# Designing a Minibinder Around a Histidine-Rich Helix

A histidine on an exposed helix sits at the heart of this site, with a lysine and a second histidine close by. The helix belongs to a nucleotidyltransferase family protein from an Omnitrophica bacterium, and the binder is a 67-residue minibinder. Structures and outcomes alike are computed here; nobody has measured whether any of these designs binds.

Target sequence: MSRYDVFHLVSREFSKARINHVLIGGFAVNFHQYSRNTGDVDFLMAEKDYEKALPLLEKGGYKEMVRQPLFARLKNEDPGMMDVDIMFVDEPTFEGIFKEGKRAKIEDVEFVVPSLNHLLALKLHSLKHNPRRLAPDLVDLDNLVKINQIDVRSKEFRELCLKFGTSEIYEALLGGQGYGKIKLPGF

Starting binder sequence: MITFEELEKKYEEAIKAIKKSYLSKEEKEIHYDLVSNVLVLYAPEGRGEEAAKVLDKIEKKFDKEEQ

In silico complex, binder last:
């Protein structure tokens, strides 16, 4: 079995059962930026749909190893299959992400991934509220900006940073692209 | 009408409840990101009252006295 057989399993079974899902985490980041290896697969769905999804994953060899209030971890009996995380959100939050999502192909299978703007806003907000993630999240933001050719001086980008992040994060992103002087801890 | 600043305070209360839980450090970080989706999605849509209700429900899932 290929390590990518999980994409075919999920696409086939969830589509047959009409379970909408969004590919998130490392593979979604990799779609929007060039290069991060990832060892597991992350999907987002509406909380109400997980109880329907679980038996379909079990038929594909997965076992729920961890169940938490907002996510579950599953491991396949075949060690060649990647681990799967399923994250839950309320239905309106899921629908908003799904509606604005972008189509991506992985192993000739099409998935919805979060939009670039949603990922940027999410990373800005994560960094604002958890400064210990400064180095990794700022690197991710800088790479997303560079690879997607975002104009960091645009009004739209500035407004996004100031709303979901901070002025200090915005100035750091300007500096990372060569437009200013910023000194942050660890940079 | 609820402001974005008030939504951020509700986010912080939900995060505080998650921090007190028995989740691992990695699991807590996953939850922080999942909760952020509520603000990121709802605030641009002007749906702050709905976001506030969702954040309150999330906080209740992690209230130590109710677990």
């Amino acid at each position: 079995m290929s390590r990518y057989d999980v994409f075919h399993l999920v696409s086939r079974e969830f589509s047959k059962a009409r379970i909408n899902h969004v590919l998130i985490g490392g593979f979604a980041v990799n779609f929007h930026q060039y290069s991060r290896n990832t060892g597991d697969v992350d999907f987002l769905m509406a909380e109400k749909d997980y109880e329907k999804a679980l038996p379909l994953l079990e038929k594909g060899g997965y076992k729920e190893m961890v169940r938490q209030p907002l996510f579950a971890r599953l491991k396949n009996e075949d060690p060649g299959m990647m681990d799967v995380d399923i994250m839950f959100v309320d239905e309106p939050t899921f629908e908003g992400i799904f509606k604005e999502g972008k189509r991506a192909k992985i192993e000739d299978v099409e998935f919805v991934v979060p939009s670039l703007n949603h990922l940027l806003a999410l990373k800005l907000h994560s960094l604002k509220h958890n400064p210990r993630r400064l180095a990794p999240d700022l690197v991710d933001l800088d790479n997303l900006v560079k690879i997607n050719q975002i104009d960091v001086r645009s009004k739209e980008f500035r407004e996004l940073c100031l709303k979901f992040g901070t002025s200090e994060i915005y100035e750091a992103l300007l500096g990372g692209q060569g437009y200013g002087k910023i000194k942050l801890p660890g940079f | 009408m609820i402001t974005f600043e008030e939504l951020e305070k509700k986010y912080e209360e939900a995060i505080k409840a998650i921090k007190k839980s028995y989740l691992s450090k990695e699991e807590k970080e996953i939850h922080y990101d999942l909760v952020s989706n509520v603000l990121v999605l709802y605030a641009p849509e002007g749906r702050g009252e709905e976001a506030a209700k969702v954040l309150d429900k999330i906080e209740k899932k992690f209230d130590k006295e109710e677990q």

The central histidine is the target's His125, with Lys128 and His129 beside it. Around them lie a greasy patch (Leu70, Phe71, Met87), a helical groove (His118, Ala121, Phe164), and charged residues such as Asp90, Glu100 and Arg132. The binder covers this surface with three helices, the middle one making most of the contacts. Each design below is compared with the incumbent, the best design so far.

## 1. S36N

Can Ser36, in the binder's middle helix, give way to the larger asparagine? The calculation strongly disfavors the swap, so serine stays. Ser36 hydrogen-bonds to the target's His125 and rests against it. Asn36 keeps both contacts and adds a hydrogen bond to the backbone of Leu122, while the binder's Asp33 loses its bond to Ser126. The listed contacts don't account for so large a drop; asparagine's extra bulk may be a poor fit here.

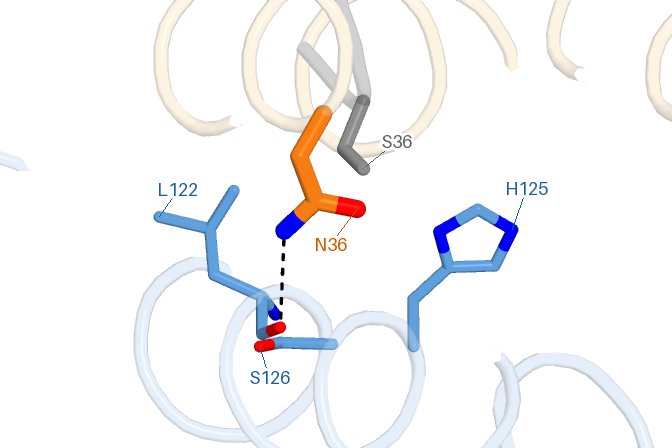
Close-up of S36N, with the old side chain in gray, the new one in orange, and the target's Leu122, His125 and Ser126 in blue. Throughout, dashed lines are the polar contacts of just the one model drawn; only those that persist from model to model count as bonds in the text.

## 2. E8L

What if Glu8, on the first helix, becomes leucine? Predicted affinity falls sharply, and glutamate is retained. Glu8 hydrogen-bonds to the target's His125 and His129 and forms a salt bridge with Lys128. With leucine, the model offers no placement reliable enough to read new contacts from. The likely problem is that leucine has neither charge nor polarity to offer this basic cluster.

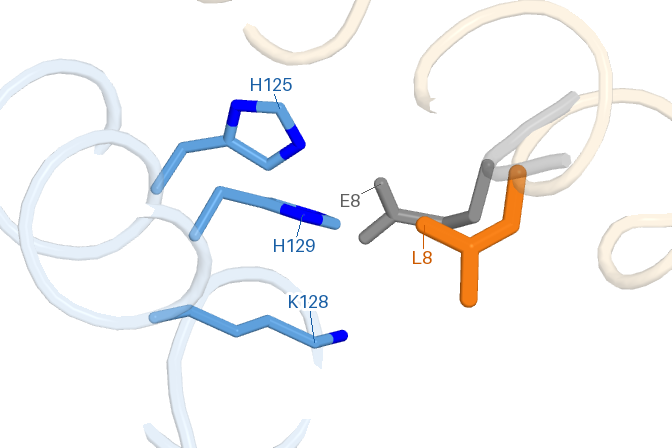
Close-up of E8L, with the variant laid onto the earlier design's pose, beside the target's His125, Lys128 and His129.

## 3. Y32W and P44M

Two middle-helix swaps arrive together: Y32W near the target's Asn130, and P44M beside Phe164. Does the pair help? It comes out ahead in the prediction, and both swaps carry forward into a new incumbent. Pro44 touches only Phe164, whereas Met44 reaches Asn117, His118, Ala121 and Phe164. Trp32 stays at the margin, grazing Asn130 and Arg132. The binder also shifts, and its Glu29 now pairs with Arg132. Methionine's longer greasy side chain may fill the groove better, but the two swaps were not tested apart.

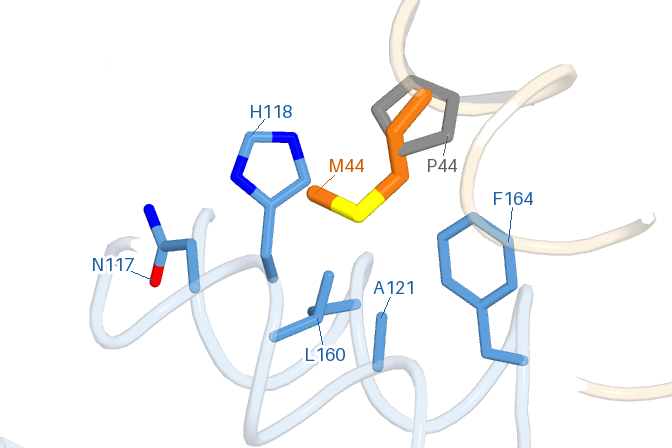
Close-up of P44M, with the old binder laid onto the new pose, showing the target's Asn117, His118, Ala121, Leu160 and Phe164.

## 4. E8A

Could Glu8 be trimmed to alanine instead? Predicted affinity is lower, so the incumbent keeps its glutamate. The hydrogen bonds to the target's His125 and His129 and the salt bridge with Lys128 all vanish, and Ala8 makes no lasting contact of its own. Leu39 and Leu41 of the binder each pick up a contact, on His125 and Met87, without making up the difference. As with leucine, the missing negative charge is the probable cause.

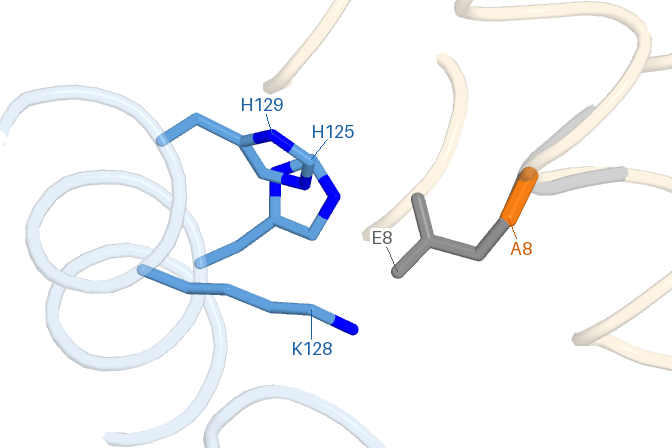
Close-up of E8A, with the target's His125, Lys128 and His129.

## 5. F4M, Y11F, L23Q and E27K

How does the interface respond to four swaps at once: F4M and Y11F on the first helix, L23Q in the following loop, and E27K on the middle helix? This design falls far behind in the prediction, and none of the four is kept. Phe4 had covered the target's His125, Lys163 and Phe164; Met4 holds nothing steadily. Tyr11 had rested on His125 and His129, but Phe11 lands on Leu70. Gln23 and Lys27 find no stable partner. The whole pose moves, and the unchanged Glu8 loses its contacts with His125 and Lys128. That lost polar anchor may explain much of the drop, though no single swap can be blamed.

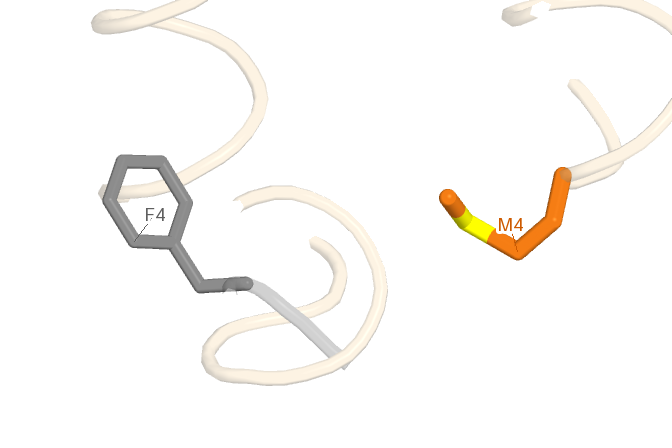
Close-up of F4M, with the old binder laid onto the new pose and no target residue close enough to be drawn.

## 6. H31F

Would phenylalanine serve better than His31, which faces the target's Gln68 and Phe71 from the middle helix? Predicted affinity is essentially unchanged, and the incumbent keeps histidine. Phe31 holds both contacts and extends to Pro69 and Leu70. Meanwhile, the binder's Glu29 loses its salt bridge with Arg132. The added greasy contact and the lost charge pairing may roughly cancel.

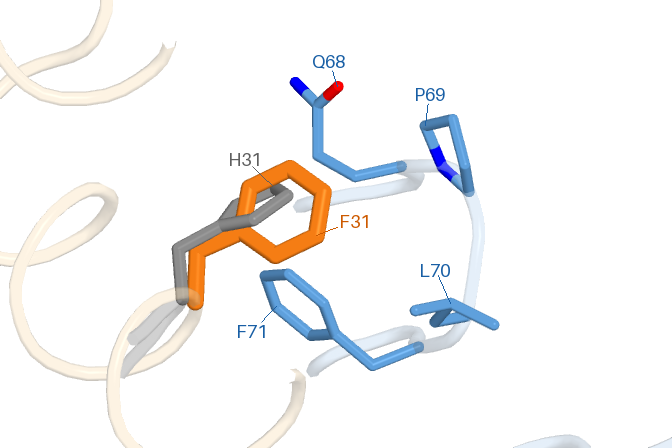
Close-up of H31F, with the target's Gln68, Pro69, Leu70 and Phe71.

## 7. L41V and R47N

What do L41V, in the middle helix, and R47N, in the loop after it, do together? The pair is expected to reduce affinity, so neither is adopted. Leu41 packs against the target's Leu44, Ile97 and Leu122; Val41 touches Thr93, Gly96 and Ile97 instead. Arg47 forms a salt bridge with Asp90, hydrogen-bonds to Thr93 and lies against Pro92, while Asn47 holds none of these. Losing the positive charge opposite Asp90 is a plausible reason, though the smaller Val41 may contribute.

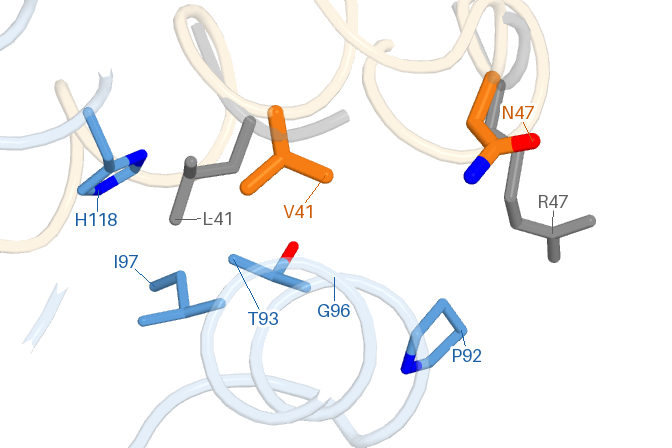
Close-up of L41V and R47N, with the old binder laid onto the new pose, near the target's Pro92, Thr93, Gly96, Ile97 and His118.

## 8. F4Y and E45D

Are two conservative swaps tolerated, F4Y on the first helix and E45D near the end of the middle one? The calculation disfavors them as a pair, and the incumbent stands. Tyr4 still covers the target's Lys163 and Phe164 but leaves His125. Glu45 had touched Thr93, Gly96 and Ile97 and hydrogen-bonded to His118; Asp45 keeps only Thr93. Aspartate's shorter side chain may simply reach less, but the test cannot separate the two swaps.

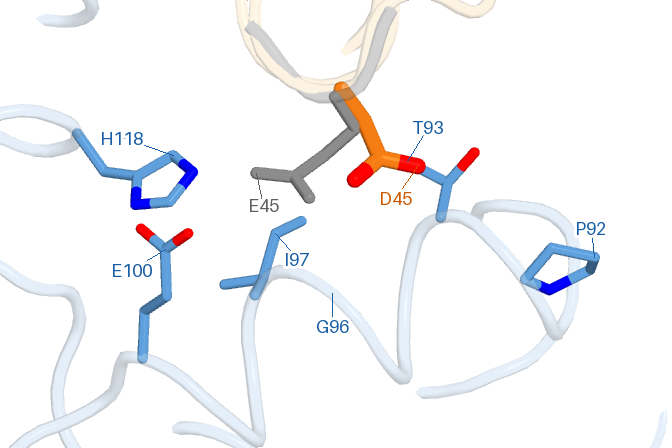
Close-up of E45D, with the target's Pro92, Thr93, Gly96, Ile97, Glu100 and His118.

## 9. E12V, E27I, E45R and F62M

Can four positions change together: E12V on the first helix, E27I and E45R on the middle one, and F62M on the third? Predicted affinity barely moves, and none of the swaps is carried forward. Glu45 sits close to the target's Glu100, an awkward pairing of like charges. Arg45 turns that into a salt bridge but gives up the hydrogen bond to His118, a trade that may come out even. Ile27 settles on Val66, Val12 loses a faint contact with His129, and Met62 remains marginal beside Gln68, as Phe62 was.

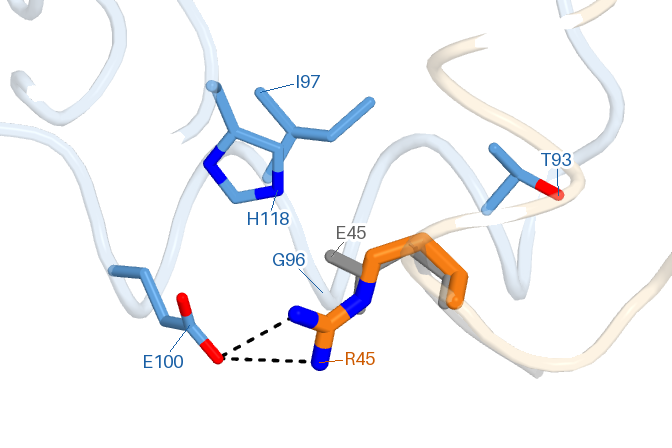
Close-up of E45R, with the target's Thr93, Gly96, Ile97, Glu100 and His118.

## 10. H31F and M44K

What if H31F returns, this time with M44K? Predicted affinity drops steeply, and both swaps are left out. Met44 had nestled among the target's Asn117, His118, Ala121 and Phe164; the model gives no dependable placement for the new design. Since H31F alone made almost no difference against this same incumbent, suspicion falls on M44K. A charged lysine is probably unwelcome beside Ala121 and Phe164.

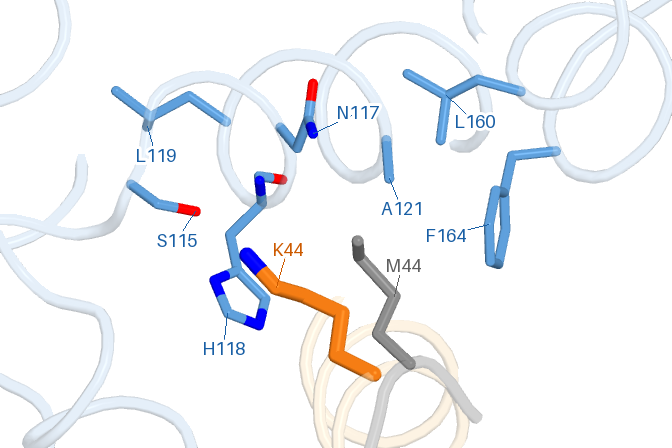
Close-up of M44K, with the variant laid onto the earlier design's pose, near the target's Asn117, His118, Ala121 and Phe164.

## 11. E8I, Y11T, E12Q and E27R

Do E8I, Y11T and E12Q on the first helix, joined by E27R on the middle one, improve the fit? The set is strongly disfavored by the calculation, and all four are dropped. Ile8 only grazes the target's His125 and His129, without Glu8's hydrogen bonds or its salt bridge with Lys128. Thr11 loses Tyr11's hold on the two histidines, Gln12 has no steady contact, and Arg27 merely brushes Gln68. The lost charge at position 8 is a likely contributor, in line with the leucine and alanine designs, but the swaps share the result.

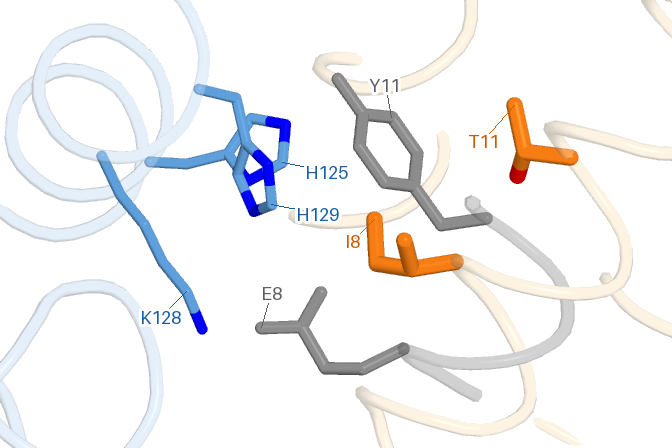
Close-up of E8I and Y11T, with the target's His125, Lys128 and His129.

## 12. L39V

Does shortening Leu39, on the middle helix, to valine matter? Predicted affinity increases, and valine joins the incumbent. Leu39 only skimmed the target's His125, while Val39 packs against it. Elsewhere, the binder's Phe4 lets go of His125 and Val38 lets go of Leu70, so the contacts give a mixed picture. Perhaps the smaller side chain fits more comfortably beside the histidine.

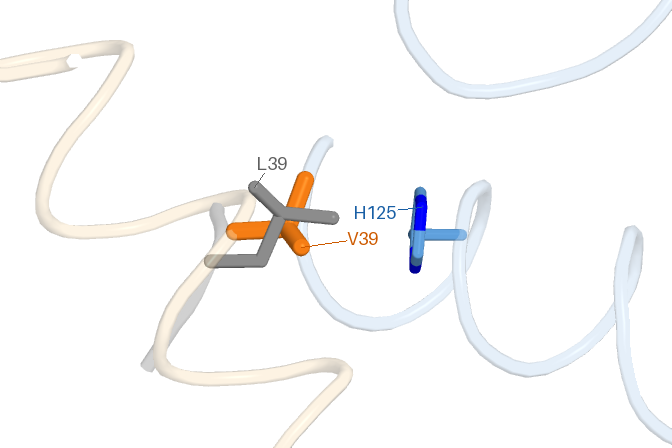
Close-up of L39V, with the target's His125.

## 13. S36N and R47K

How does S36N fare in the newer incumbent, now paired with R47K? The design comes out behind in the prediction, and serine and arginine remain. Asn36 again gains contacts, including hydrogen bonds to the backbones of the target's Leu122 and Ser126. Lys47 keeps Pro92 but loses Arg47's salt bridge with Asp90 and its contacts with Thr93. Those losses may matter, since lysine shares arginine's charge but not its broader, flatter end group. Asn36 also fared badly alone, so the blame cannot be divided.

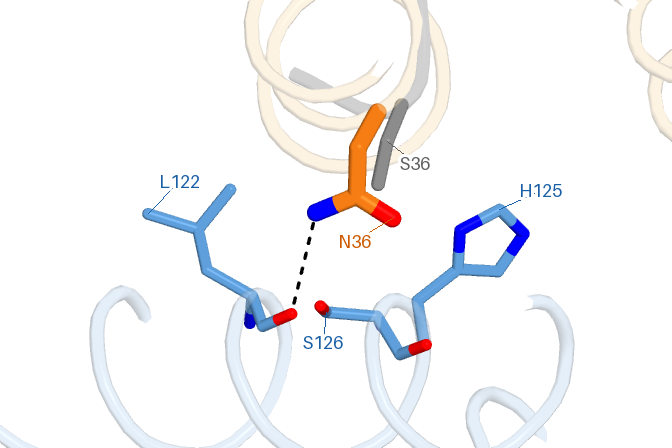
Close-up of S36N, with the target's Leu122, His125 and Ser126.

## 14. L34F, L41F, M44R and R47E

Can the middle helix take L34F, L41F and M44R while the next loop takes R47E? Predicted affinity is far lower, and the incumbent keeps all four original residues. Leu34 had covered the target's Phe71 and Met87, Leu41 had covered Leu44, Ile97 and Leu122, and Met44 had filled its groove near Phe164. No trustworthy pose replaces them. One likely fault is Glu47, which would set a negative charge where Arg47 had paired with Asp90, but the swaps cannot be ranked.

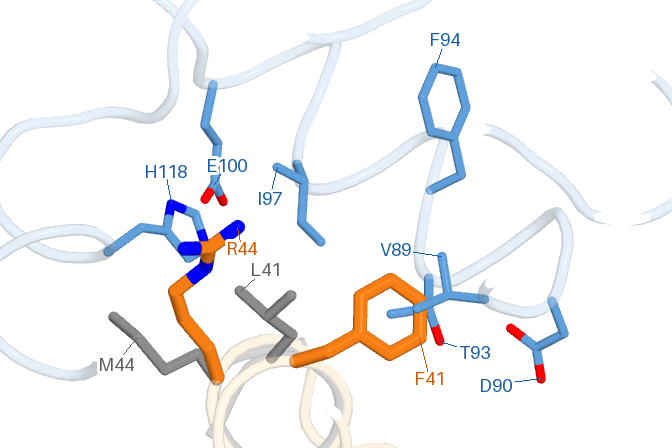
Close-up of L41F and M44R, with the variant laid onto the earlier design's pose, near the target's Val89, Asp90, Thr93, Ile97, Glu100 and His118.

## 15. E26D, E29D, W32Y and Y42N

What follows from four middle-helix swaps, E26D, E29D, W32Y and Y42N? They are expected to reduce affinity, and none is retained. Glu26 and Glu29 had formed salt bridges with the target's Arg73 and Arg132; neither aspartate does, perhaps because it is shorter. Tyr32 loses Trp32's contact with Arg132. Asn42 keeps Thr93, with a hydrogen bond, but gives up Val89 and Tyr42's bond to the backbone of Asp90. Their separate costs remain unknown.

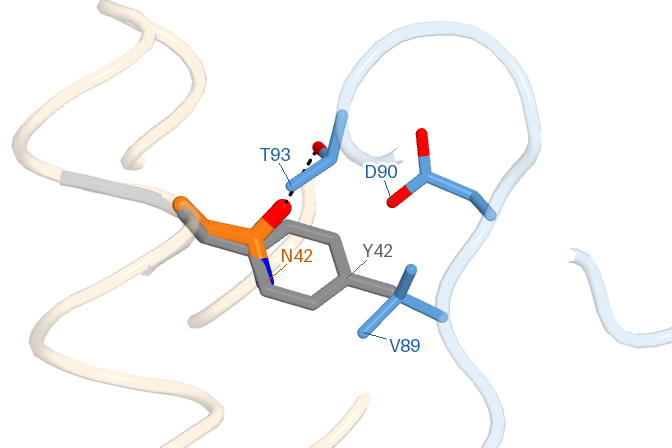
Close-up of Y42N, with the target's Val89, Asp90 and Thr93.

## 16. E8D, V54A, K61Y and F62Y

Does a shorter acid work at position 8, when E8D comes with V54A, K61Y and F62Y on the third helix? Predicted affinity is higher, and all four swaps enter the incumbent. Asp8 keeps the hydrogen bonds to the target's His125 and His129 and the salt bridge with Lys128. Ala54 still touches Leu70. Tyr61 exchanges Lys61's hydrogen bond to Gln68 for packing across Arg67, Gln68 and Pro69, and Tyr62 also settles on Gln68. The two aromatic rings may add useful surface, although Glu26 loses its salt bridge with Arg73 and no swap was isolated.

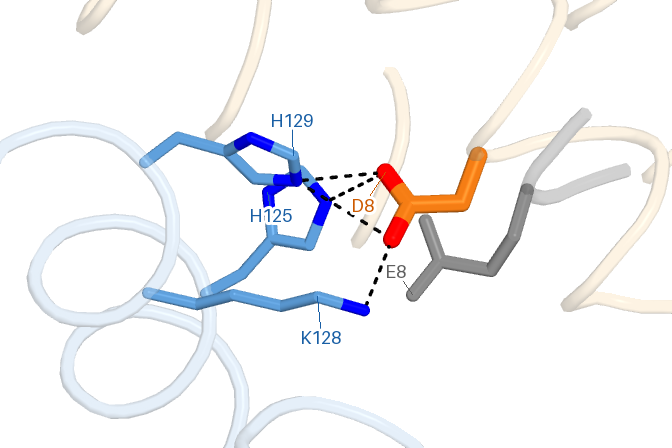
Close-up of E8D, with the target's His125, Lys128 and His129.

## The best design overall

The last design is the best of the run, with predicted affinity far above the starting point. It carries E8D, Y32W, L39V, P44M, V54A, K61Y and F62Y.

Final binder sequence: MITFEELDKKYEEAIKAIKKSYLSKEEKEIHWDLVSNVVVLYAMEGRGEEAAKALDKIEKYYDKEEQ

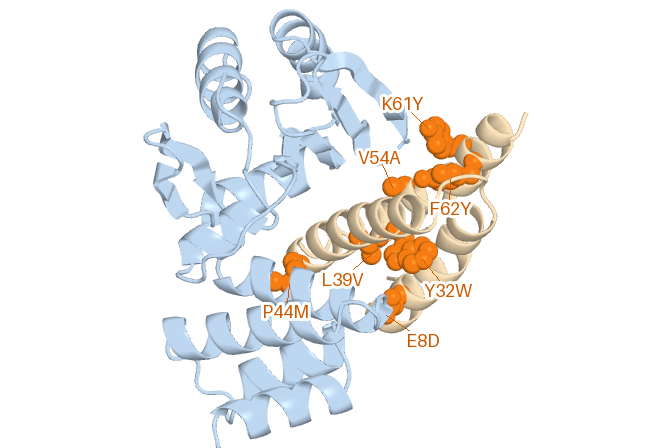
The whole final complex, with the target in pale blue, the binder in pale orange, and the side chains that differ from the start as orange spheres.

## What this target wants from a binder

The predictions favor an acid at position 8, facing the target's His125, Lys128 and His129. Leucine and alanine each fail there alone, and isoleucine fails in company; aspartate appears in a favored group. Nearby, serine suits position 36 better than asparagine, and valine suits position 39 better than leucine.

Position 44 calls for a flexible, greasy side chain in the groove by Ala121 and Phe164. Methionine arrived in a favored pair, lysine looks harmful, and arginine belonged to a failed group. Leucine at 41 is the safer choice, since valine and phenylalanine appeared only in losing combinations.

Arginine at 47 pairs with Asp90. Asparagine, lysine and glutamate all accompanied losses, though never alone. Phenylalanine at 4 and tyrosines at 11 and 42 also look worth keeping, with the same caution. Tyrosines at 61 and 62 came with a gain and offer broad contact around Gln68.

Some positions are more forgiving: histidine and phenylalanine score alike at 31, and arginine at 45 was tolerated within a neutral group. Above all, avoid removing the acid at 8 or placing a charge in the greasy groove at 44.